# Side-chain swaps in a minibinder against EpsH

Target, the beta(1,3)galactosyltransferase EpsH from Lactobacillaceae: MIFVTVGSQKFEFSRLLRYINNLIIANIINEPVFAQIGNNIDDGYLFETSQFIDRSKFREKMAQSDIVITHAGTGAIVGALEMDKCVIAVPRQKDFNEHVDNHQFEIANAFQSAGYIEMATSEVELATALDKLKSGVYKKFKSNTSTYILYLESYLNKIVKPR

Starting binder, 64 residues: SLTEADIAAMSYEEQKEYYMRLMKRLKRELKKAKKDGDKEKADKLSKLLPEAKVFQYYNFPELN

Modelled complex:
């Protein structure tokens, strides 16, 4: 199953929901989809939607899912990675009036460049990202602060030699 | 050199300051490697920058 979330932001993000719907129509997505759509309207989509879900239902849907498609909120990305899910981030964009800036693009780009997720900014890129997840190898996210700080320093020191 | 336990004993603000110095060093060394034409070092440092950004976004959100 694919779990989709647009986050809890007040800005409309129906673009992601339309991408999902079009990919179902095109038989690129052949598995069940559940979407938490927040304040967005269910415009007759070919998948199950809910505006809001409680923590129990969220855990149930996440447990049933191997793939999470989300907006590029850090909490949403990390939450899915810590549950050992494959993640595609579709960042909200200023040019689509989905956010005041492109901060989500910077977040998604950093996570993709580091090798944790796939980012998609279009319907075609979303289809490509879904295919890449089938054969891709992704890093496991480490949430421990002290471990990460030591890792980054040690690796930086290897590159530049101490001093 | 610092151990994981040494860093874990730091306060949140101390860890944030330590991270900020590490990030400043990373950015400085990347700029220097590009200026010097050291493509191998610049490539390695460029690949480390996204790792540092991911860590910042998760652990120190007030820096974003």
């Amino acid at each position: 199953m694919i779990f989709v979330t647009v986050g809890s932001q007040k800005f409309e993000f129906s673009r992601l929901l339309r991408y999902i719907n079009n990919l179902i129509i095109a038989n690129i997505i052949n598995e069940p989809v559940f979407a938490q759509i927040g304040n967005n309207i269910d415009d007759g989509y070919l998948f199950e939607t809910s505006q809001f879900i409680d923590r129990s239902k969220f855990r149930e849907k996440m447990a049933q899912s191997d793939i999470v498609i989300t907006h590029a909120g850090t909490g949403a990305i990390v939450g899915a990675l810590e549950m050992d899910k494959c993640v595609i981030a579709v960042p909200r964009q200023k040019d689509f009036n989905e956010h005041v800036d492109n901060h989500q693009f910077e977040i998604a780009n950093a996570f993709q460049s580091a090798g944790y997720i796939e980012m998609a900014t279009s319907e075609v890129e979303l289809a490509t990202a879904l295919d890449k997840l089938k054969s891709g190898v992704y890093k496991k996210f480490k949430s421990n602060t002290s471990t990460y700080i030591l890792y980054l320093e040690s690796y930086l020191n290897k590159i530049v030699k101490p001093r | 050199s610092l151990t994981e336990a040494d860093i874990a004993a730091m306060s949140y603000e101390e860890q944030k300051e330590y991270y900020m110095r590490l990030m400043k060093r990373l950015k400085r060394e990347l700029k220097k490697a590009k200026k010097d034409g050291d493509k191998e070092k610049a490539d390695k440092l460029s690949k480390l920058l996204p790792e540092a950004k991911v860590f910042q976004y998760y652990n120190f959100p007030e820096l974003n």

The site spanned two neighboring target surfaces. Binder helices 1 and 2 and the early part of helix 3 lay along the largely helical stretch from T145 to V160. The rest of helix 3 met a mostly nonpolar patch that included V78, A110, F111, Y116 and F141. Throughout, residues numbered up to 64 are the binder's, and higher numbers are the target's.

All structures and all gains, losses and ties were computed, not measured. In each round, a script made swaps in the best design so far, the incumbent.

## Round 1: L48A

L48, in helix 3, packed against target Y155 and L156. L48A appeared to improve predicted binding and was carried forward. Alanine kept only the Y155 contact, and Q15 lost I149, but the backbone of K44 gained a hydrogen bond to Y155. The smaller side chain may have let the helix settle closer.

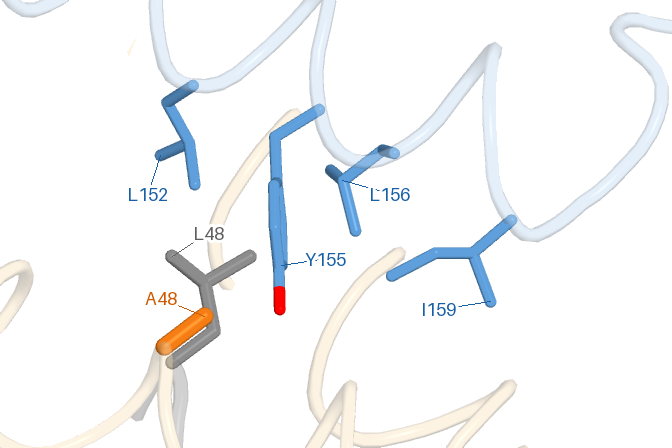
L48A near target L152, Y155, L156 and I159, with the old side chain gray, the new one orange and target residues blue. Throughout, dashed lines are the polar contacts of just the one model drawn; the description keeps to bonds found in a majority of the models.

## Round 2: P50R

P50, in helix 3, rested on target S113 and A114. Given P50R, the variant was expected to fall far short of the incumbent. No reliable pose emerged. A long, charged arginine probably could not fit where the compact proline met these small residues.

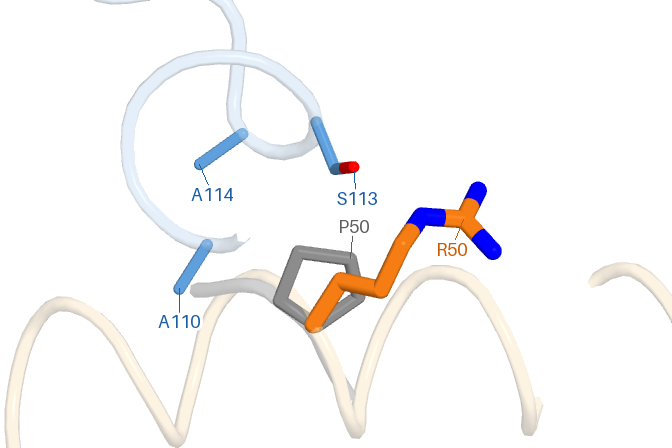
P50R laid onto the earlier design's pose, near target A110, S113 and A114.

## Round 3: N59T

N59, at the end of helix 3, hydrogen-bonded to target T145. The N59T variant gained predicted affinity and became the incumbent. Threonine packed against T145 without that bond, suggesting that the fit of a short, branched side chain was worth more here.

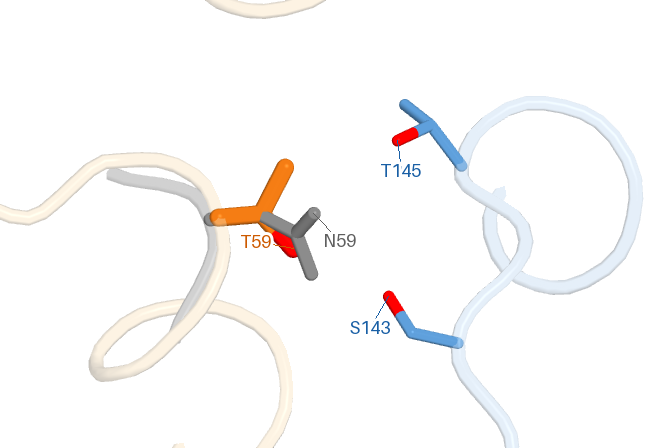
N59T near target S143 and T145.

## Round 4: I7S and E29R

I7, in helix 1, packed against target S146, I149 and L150, while E29, in helix 2, touched V160. Together, the swaps were predicted to be strongly unfavorable for binding. S7 contacted only S146, R29 added a hydrogen bond to the L156 backbone, and E4 lost its hold on S146 and T147. Uncovering the nonpolar I149 and L150 was a plausible cost, but neither swap was tested alone.

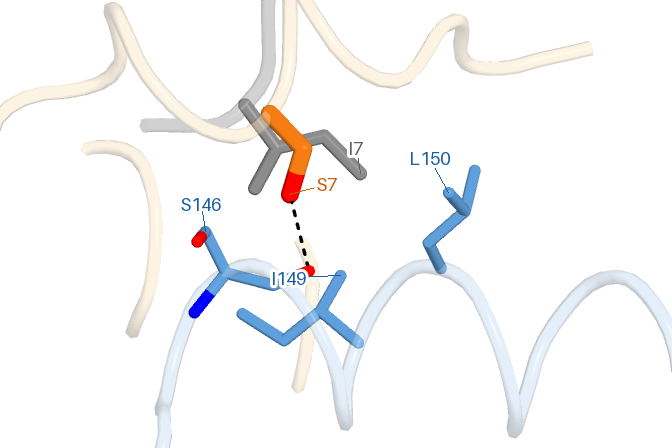
I7S near target S146, I149 and L150.

## Round 5: Y57N

Y57, in helix 3, lay against target H103, I107 and A110. In silico, Y57N sharply lowered affinity. The pose shifted, leaving N57 only grazing A114, P50 off its partners and binder Y12 against T74 and V78. The broad ring had probably helped fix the helix in place.

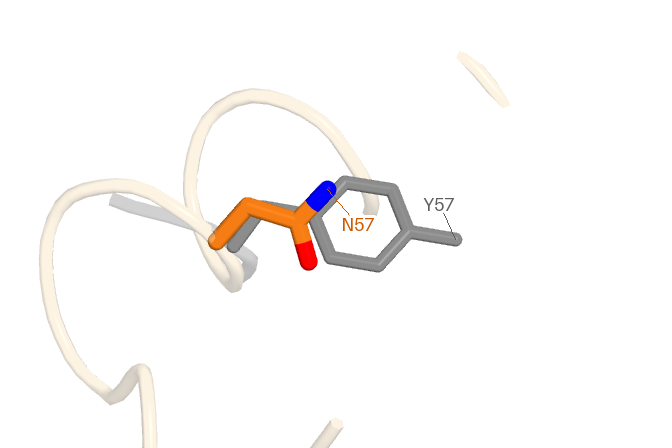
Y57N, with the old binder laid onto the new pose and no target residue close enough to draw.

## Round 6: L2P

L2, in the N-terminal loop, just brushed target L150. The L2P variant was predicted to bind on par with the incumbent and was not kept. Proline made only faint contact with L150 and E153, consistent with a peripheral position.

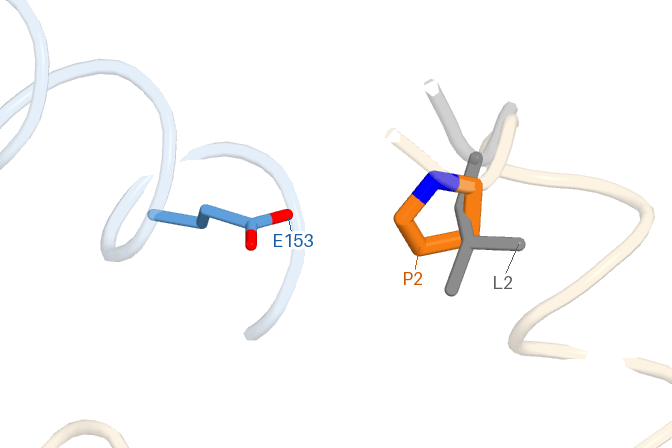
L2P near target E153.

## Round 7: E51L

E51, in helix 3, formed a salt bridge with target K139, hydrogen-bonded to Y116 and packed against Y116 and Y148. E51L appeared to impair modelled binding severely. The variant had no dependable pose. Leucine can make neither polar interaction, which likely contributed.

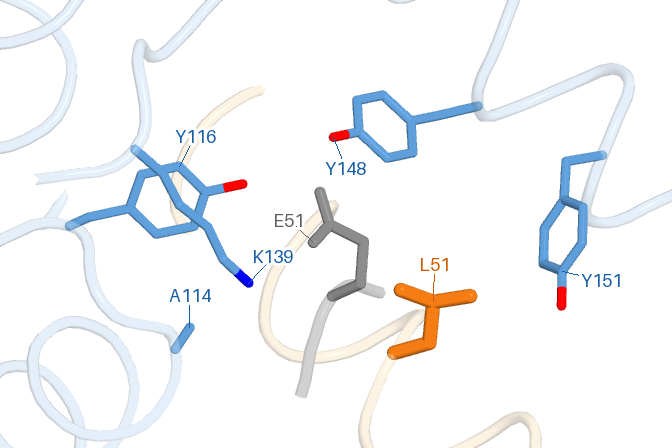
E51L near target Y116, K139 and Y148.

## Round 8: V54P

V54, in helix 3, sat against target A110, F111 and Y116. With V54P, binding was expected to fall well below the incumbent's. The binder moved, P54 held no stable contact, and P50 and E51 lost partners. Proline lacks the backbone NH that a mid-helix position needs, so it may have distorted the helix as well as undoing valine's fit.

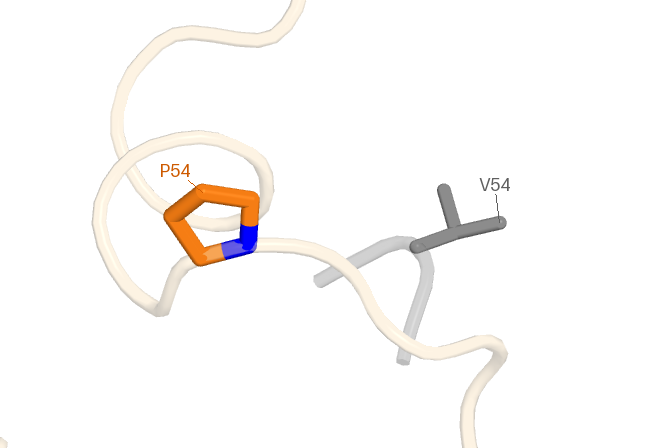
V54P, with the old binder laid onto the new pose and no target residue near enough to draw.

## Round 9: F60G

F60, in the loop after helix 3, only grazed target T145. The F60G variant lost a great deal of predicted affinity. Glycine made no lasting contact, and T59 came off T145. So faint an original contact hardly explained the loss, but the ring may have braced the end of the helix.

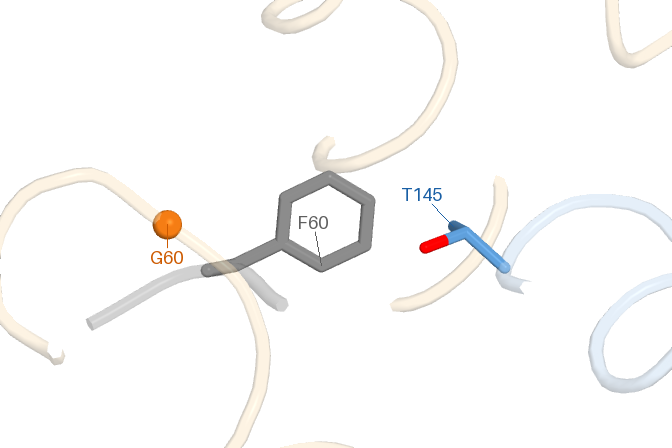
F60G near target T145.

## Round 10: E51D

This round returned to E51, the partner of target Y116, K139 and Y148. E51D was computed to be highly unfavorable for binding. Aspartate kept both the salt bridge and the hydrogen bond but no longer packed against either tyrosine. Taken with E51L, this suggested that the position needed glutamate's reach as well as its charge.

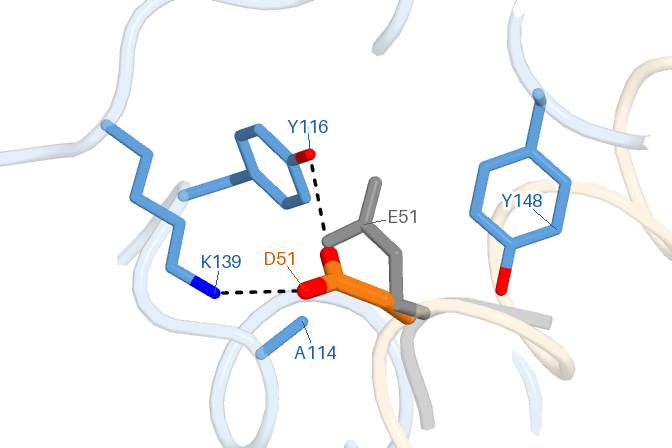
E51D near target Y116, K139 and Y148.

## Round 11: Y57Q and Y58E

In helix 3, Y57 touched target H103, I107 and A110, and Y58 touched V78, F141 and S143. In silico, the pair lowered affinity steeply. In a shifted pose, Q57 barely reached A114, while E58 bonded to Y116 and K139. These polar links evidently did not replace the aromatic packing, although the cost could not be divided between the swaps.

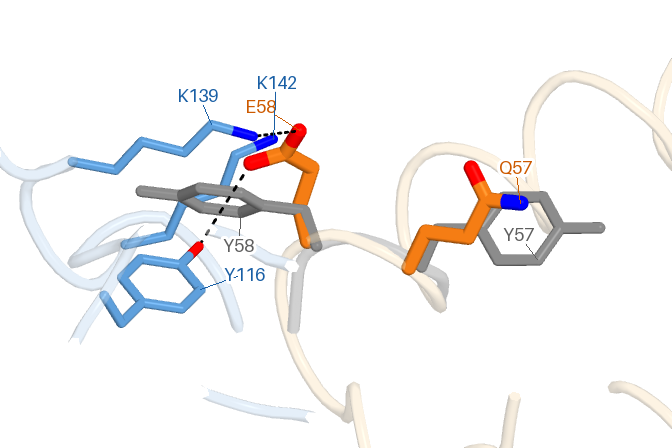
Y57Q and Y58E, with the old binder laid onto the new pose, near target Y116, K139 and K142.

## Round 12: K41Q

K41, in helix 3, leaned on target I159. The K41Q variant was expected to match the incumbent and was not adopted. Glutamine exchanged that packing for a hydrogen bond to the I159 backbone, apparently an even trade.

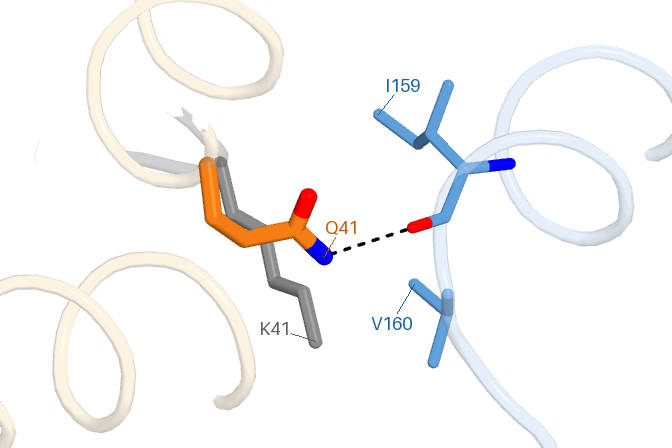
K41Q near target I159 and V160.

## Round 13: Y58F

Y58 packed against target V78, F141 and S143. Y58F appeared to improve predicted binding and was retained. The ring left S143, kept V78 and F141, and reached L81, E82 and F111. Without its hydroxyl, it probably sat better in this largely nonpolar pocket. E51 kept its salt bridge but lost Y116 and Y148, so those contacts alone may not explain the E51D result.

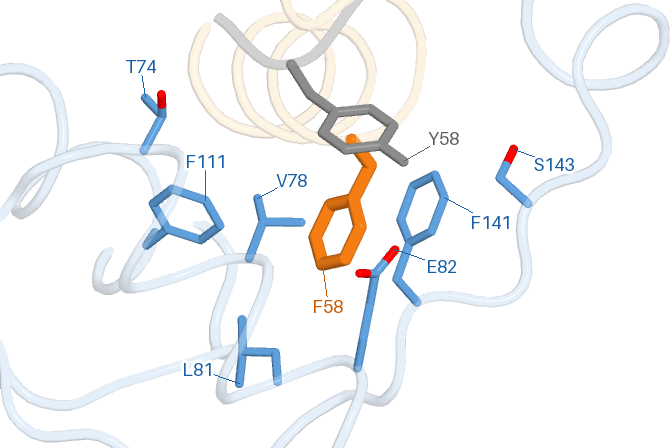
Y58F near target V78, L81, E82, F111 and F141.

## Round 14: F60M

F60 was still the loop residue lightly touching target T145. Given F60M, the variant was expected to fall short of the incumbent. Methionine found no steady partner, F55 lost I149, and T59 moved from T145 to F141. Both replacements of F60 had now dislodged T59, supporting an indirect, structural role for the ring.

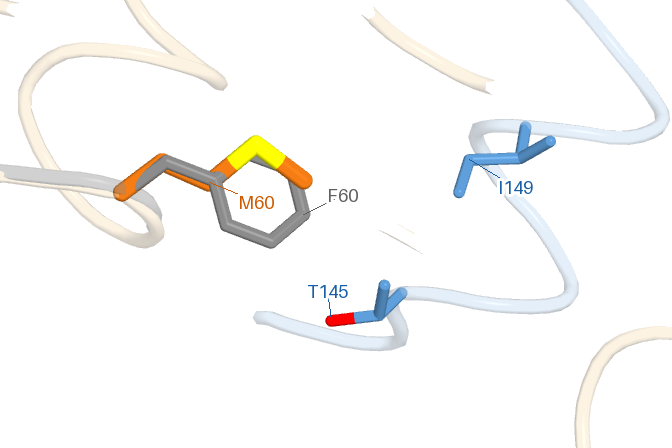
F60M near target T145 and I149.

## Round 15: R25L

R25, in helix 2, packed against target L156 and hydrogen-bonded to N157. The R25L variant roughly kept its predicted affinity, and the incumbent stayed. Leucine preserved the L156 packing, suggesting that the bond to N157 added little.

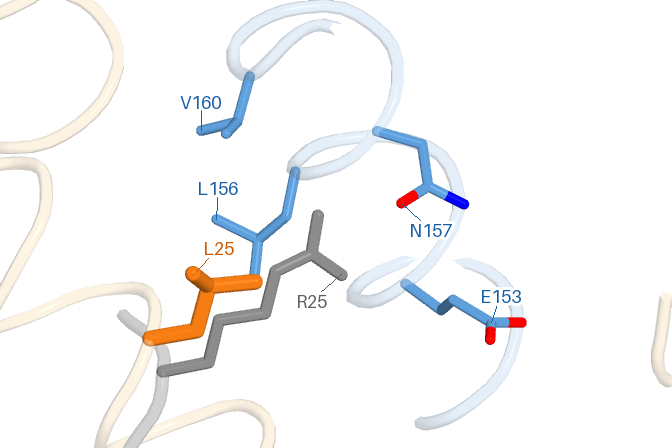
R25L near target L156 and N157.

## Round 16: V54W

In the incumbent, V54 nestled against target F111 and Y116. V54W was predicted to be very unfavorable for binding. The variant could not be placed with confidence. Tryptophan was probably too large for a space that suited valine.

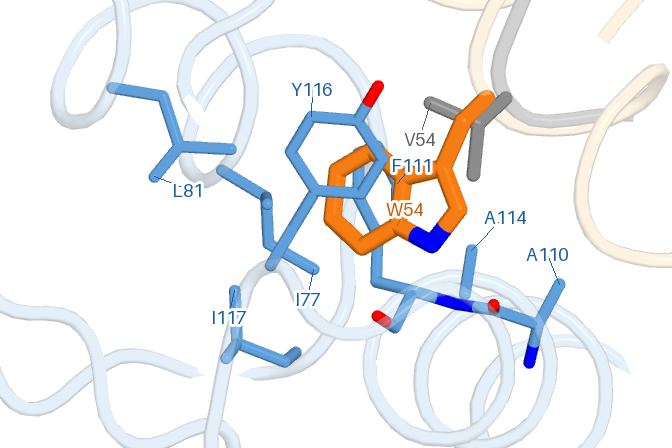
V54W laid onto the earlier design's pose, near target A110, F111, A114 and Y116.

## Round 17: K44E

K44, in helix 3, packed against target I159, and its backbone bonded to Y155. In silico, K44E left affinity about unchanged, and it was not kept. Glutamate preserved both contacts, neither of which seemed to depend on charge.

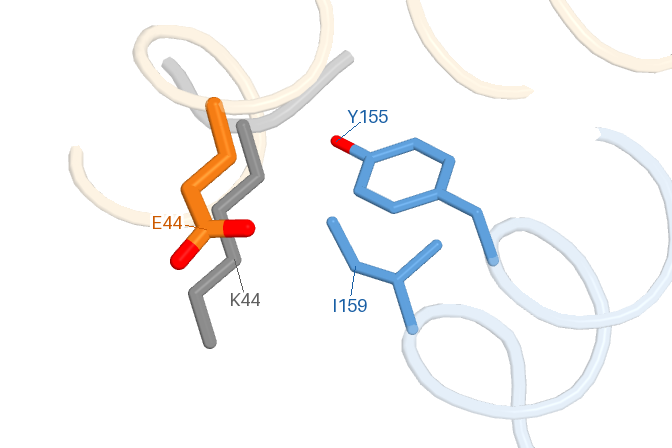
K44E near target Y155 and I159.

## Round 18: Y19F and E29D

In helix 2, Y19 touched target L152 and E29 touched V160. The double variant was predicted to bind more strongly than the incumbent and replaced it. F19 added I149, D29 stayed on V160, and R25 gained hydrogen bonds to the backbone of L156 and V160. Phenylalanine plausibly suited the nonpolar I149 and L152, but the credit could not be assigned to either swap.

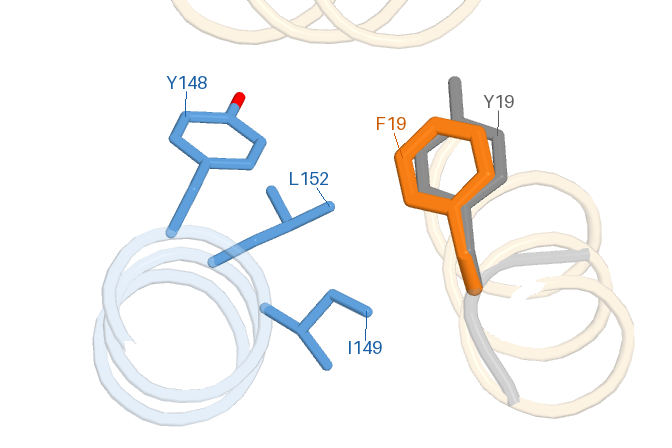
Y19F near target Y148, I149 and L152.

## Round 19: D29P and F58L

D29 touched target V160, and F58 packed among V78, L81, F111 and F141. Together, D29P and F58L appeared to impair modelled binding greatly. P29 still met V160, but L58 lost L81 and F111, F55 lost F141, and R25 lost its bond to the L156 backbone. An underfilled pocket, a proline straining helix 2, or both could have been responsible.

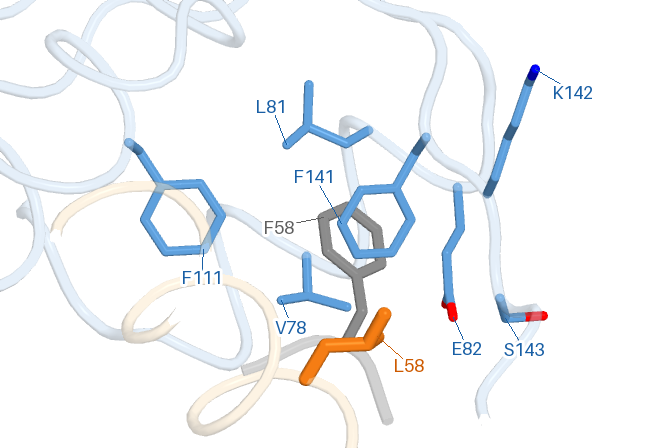
F58L near target V78, L81, F111 and F141.

## The final design

The best design was the incumbent from round 18, carrying Y19F, E29D, L48A, Y58F and N59T. It was predicted to bind far better than the starting binder, with a confidently modelled interface.

Final binder: SLTEADIAAMSYEEQKEYFMRLMKRLKRDLKKAKKDGDKEKADKLSKALPEAKVFQYFTFPELN

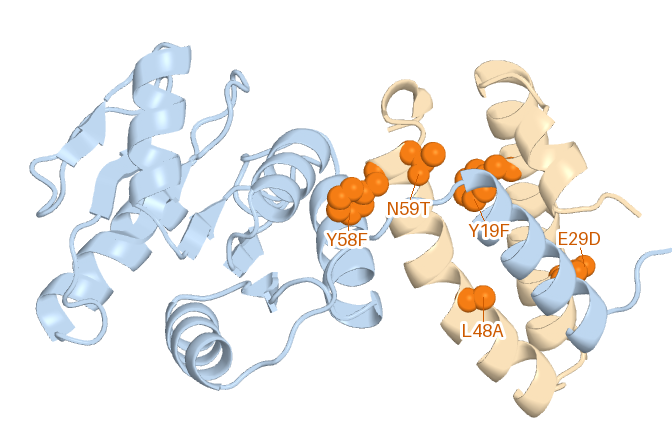
The whole final complex, with the target pale blue, the binder pale orange and the side chains that differ from the start as orange spheres.

## What this target wants from a binder

The predictions favored closely fitted packing from helix 3. That meant compact residues at binder positions 48, 50 and 54 (alanine, proline and valine), tyrosine at 57 against target I107, and phenylalanine at 58 in the pocket of V78, L81, F111 and F141. They also favored glutamate at 51 facing K139, threonine at 59 on T145, and phenylalanine at 60, probably as a brace.

Along the target's I149 to V160 stretch, the favored design had nonpolar I7 and F19 and a short, acidic D29, though these were tested only in paired swaps. Binder Y18, L22, L26 and F55 also packed there but were never varied. Positions 2, 25, 41 and 44 each tolerated the one swap tried.

The predictions argued against bulky side chains at 50 or 54, proline at 54, polar amides in place of the ring at 57, a shorter or uncharged residue at 51, and removal of the ring at 60. New hydrogen bonds did not rescue variants that gave up nonpolar packing.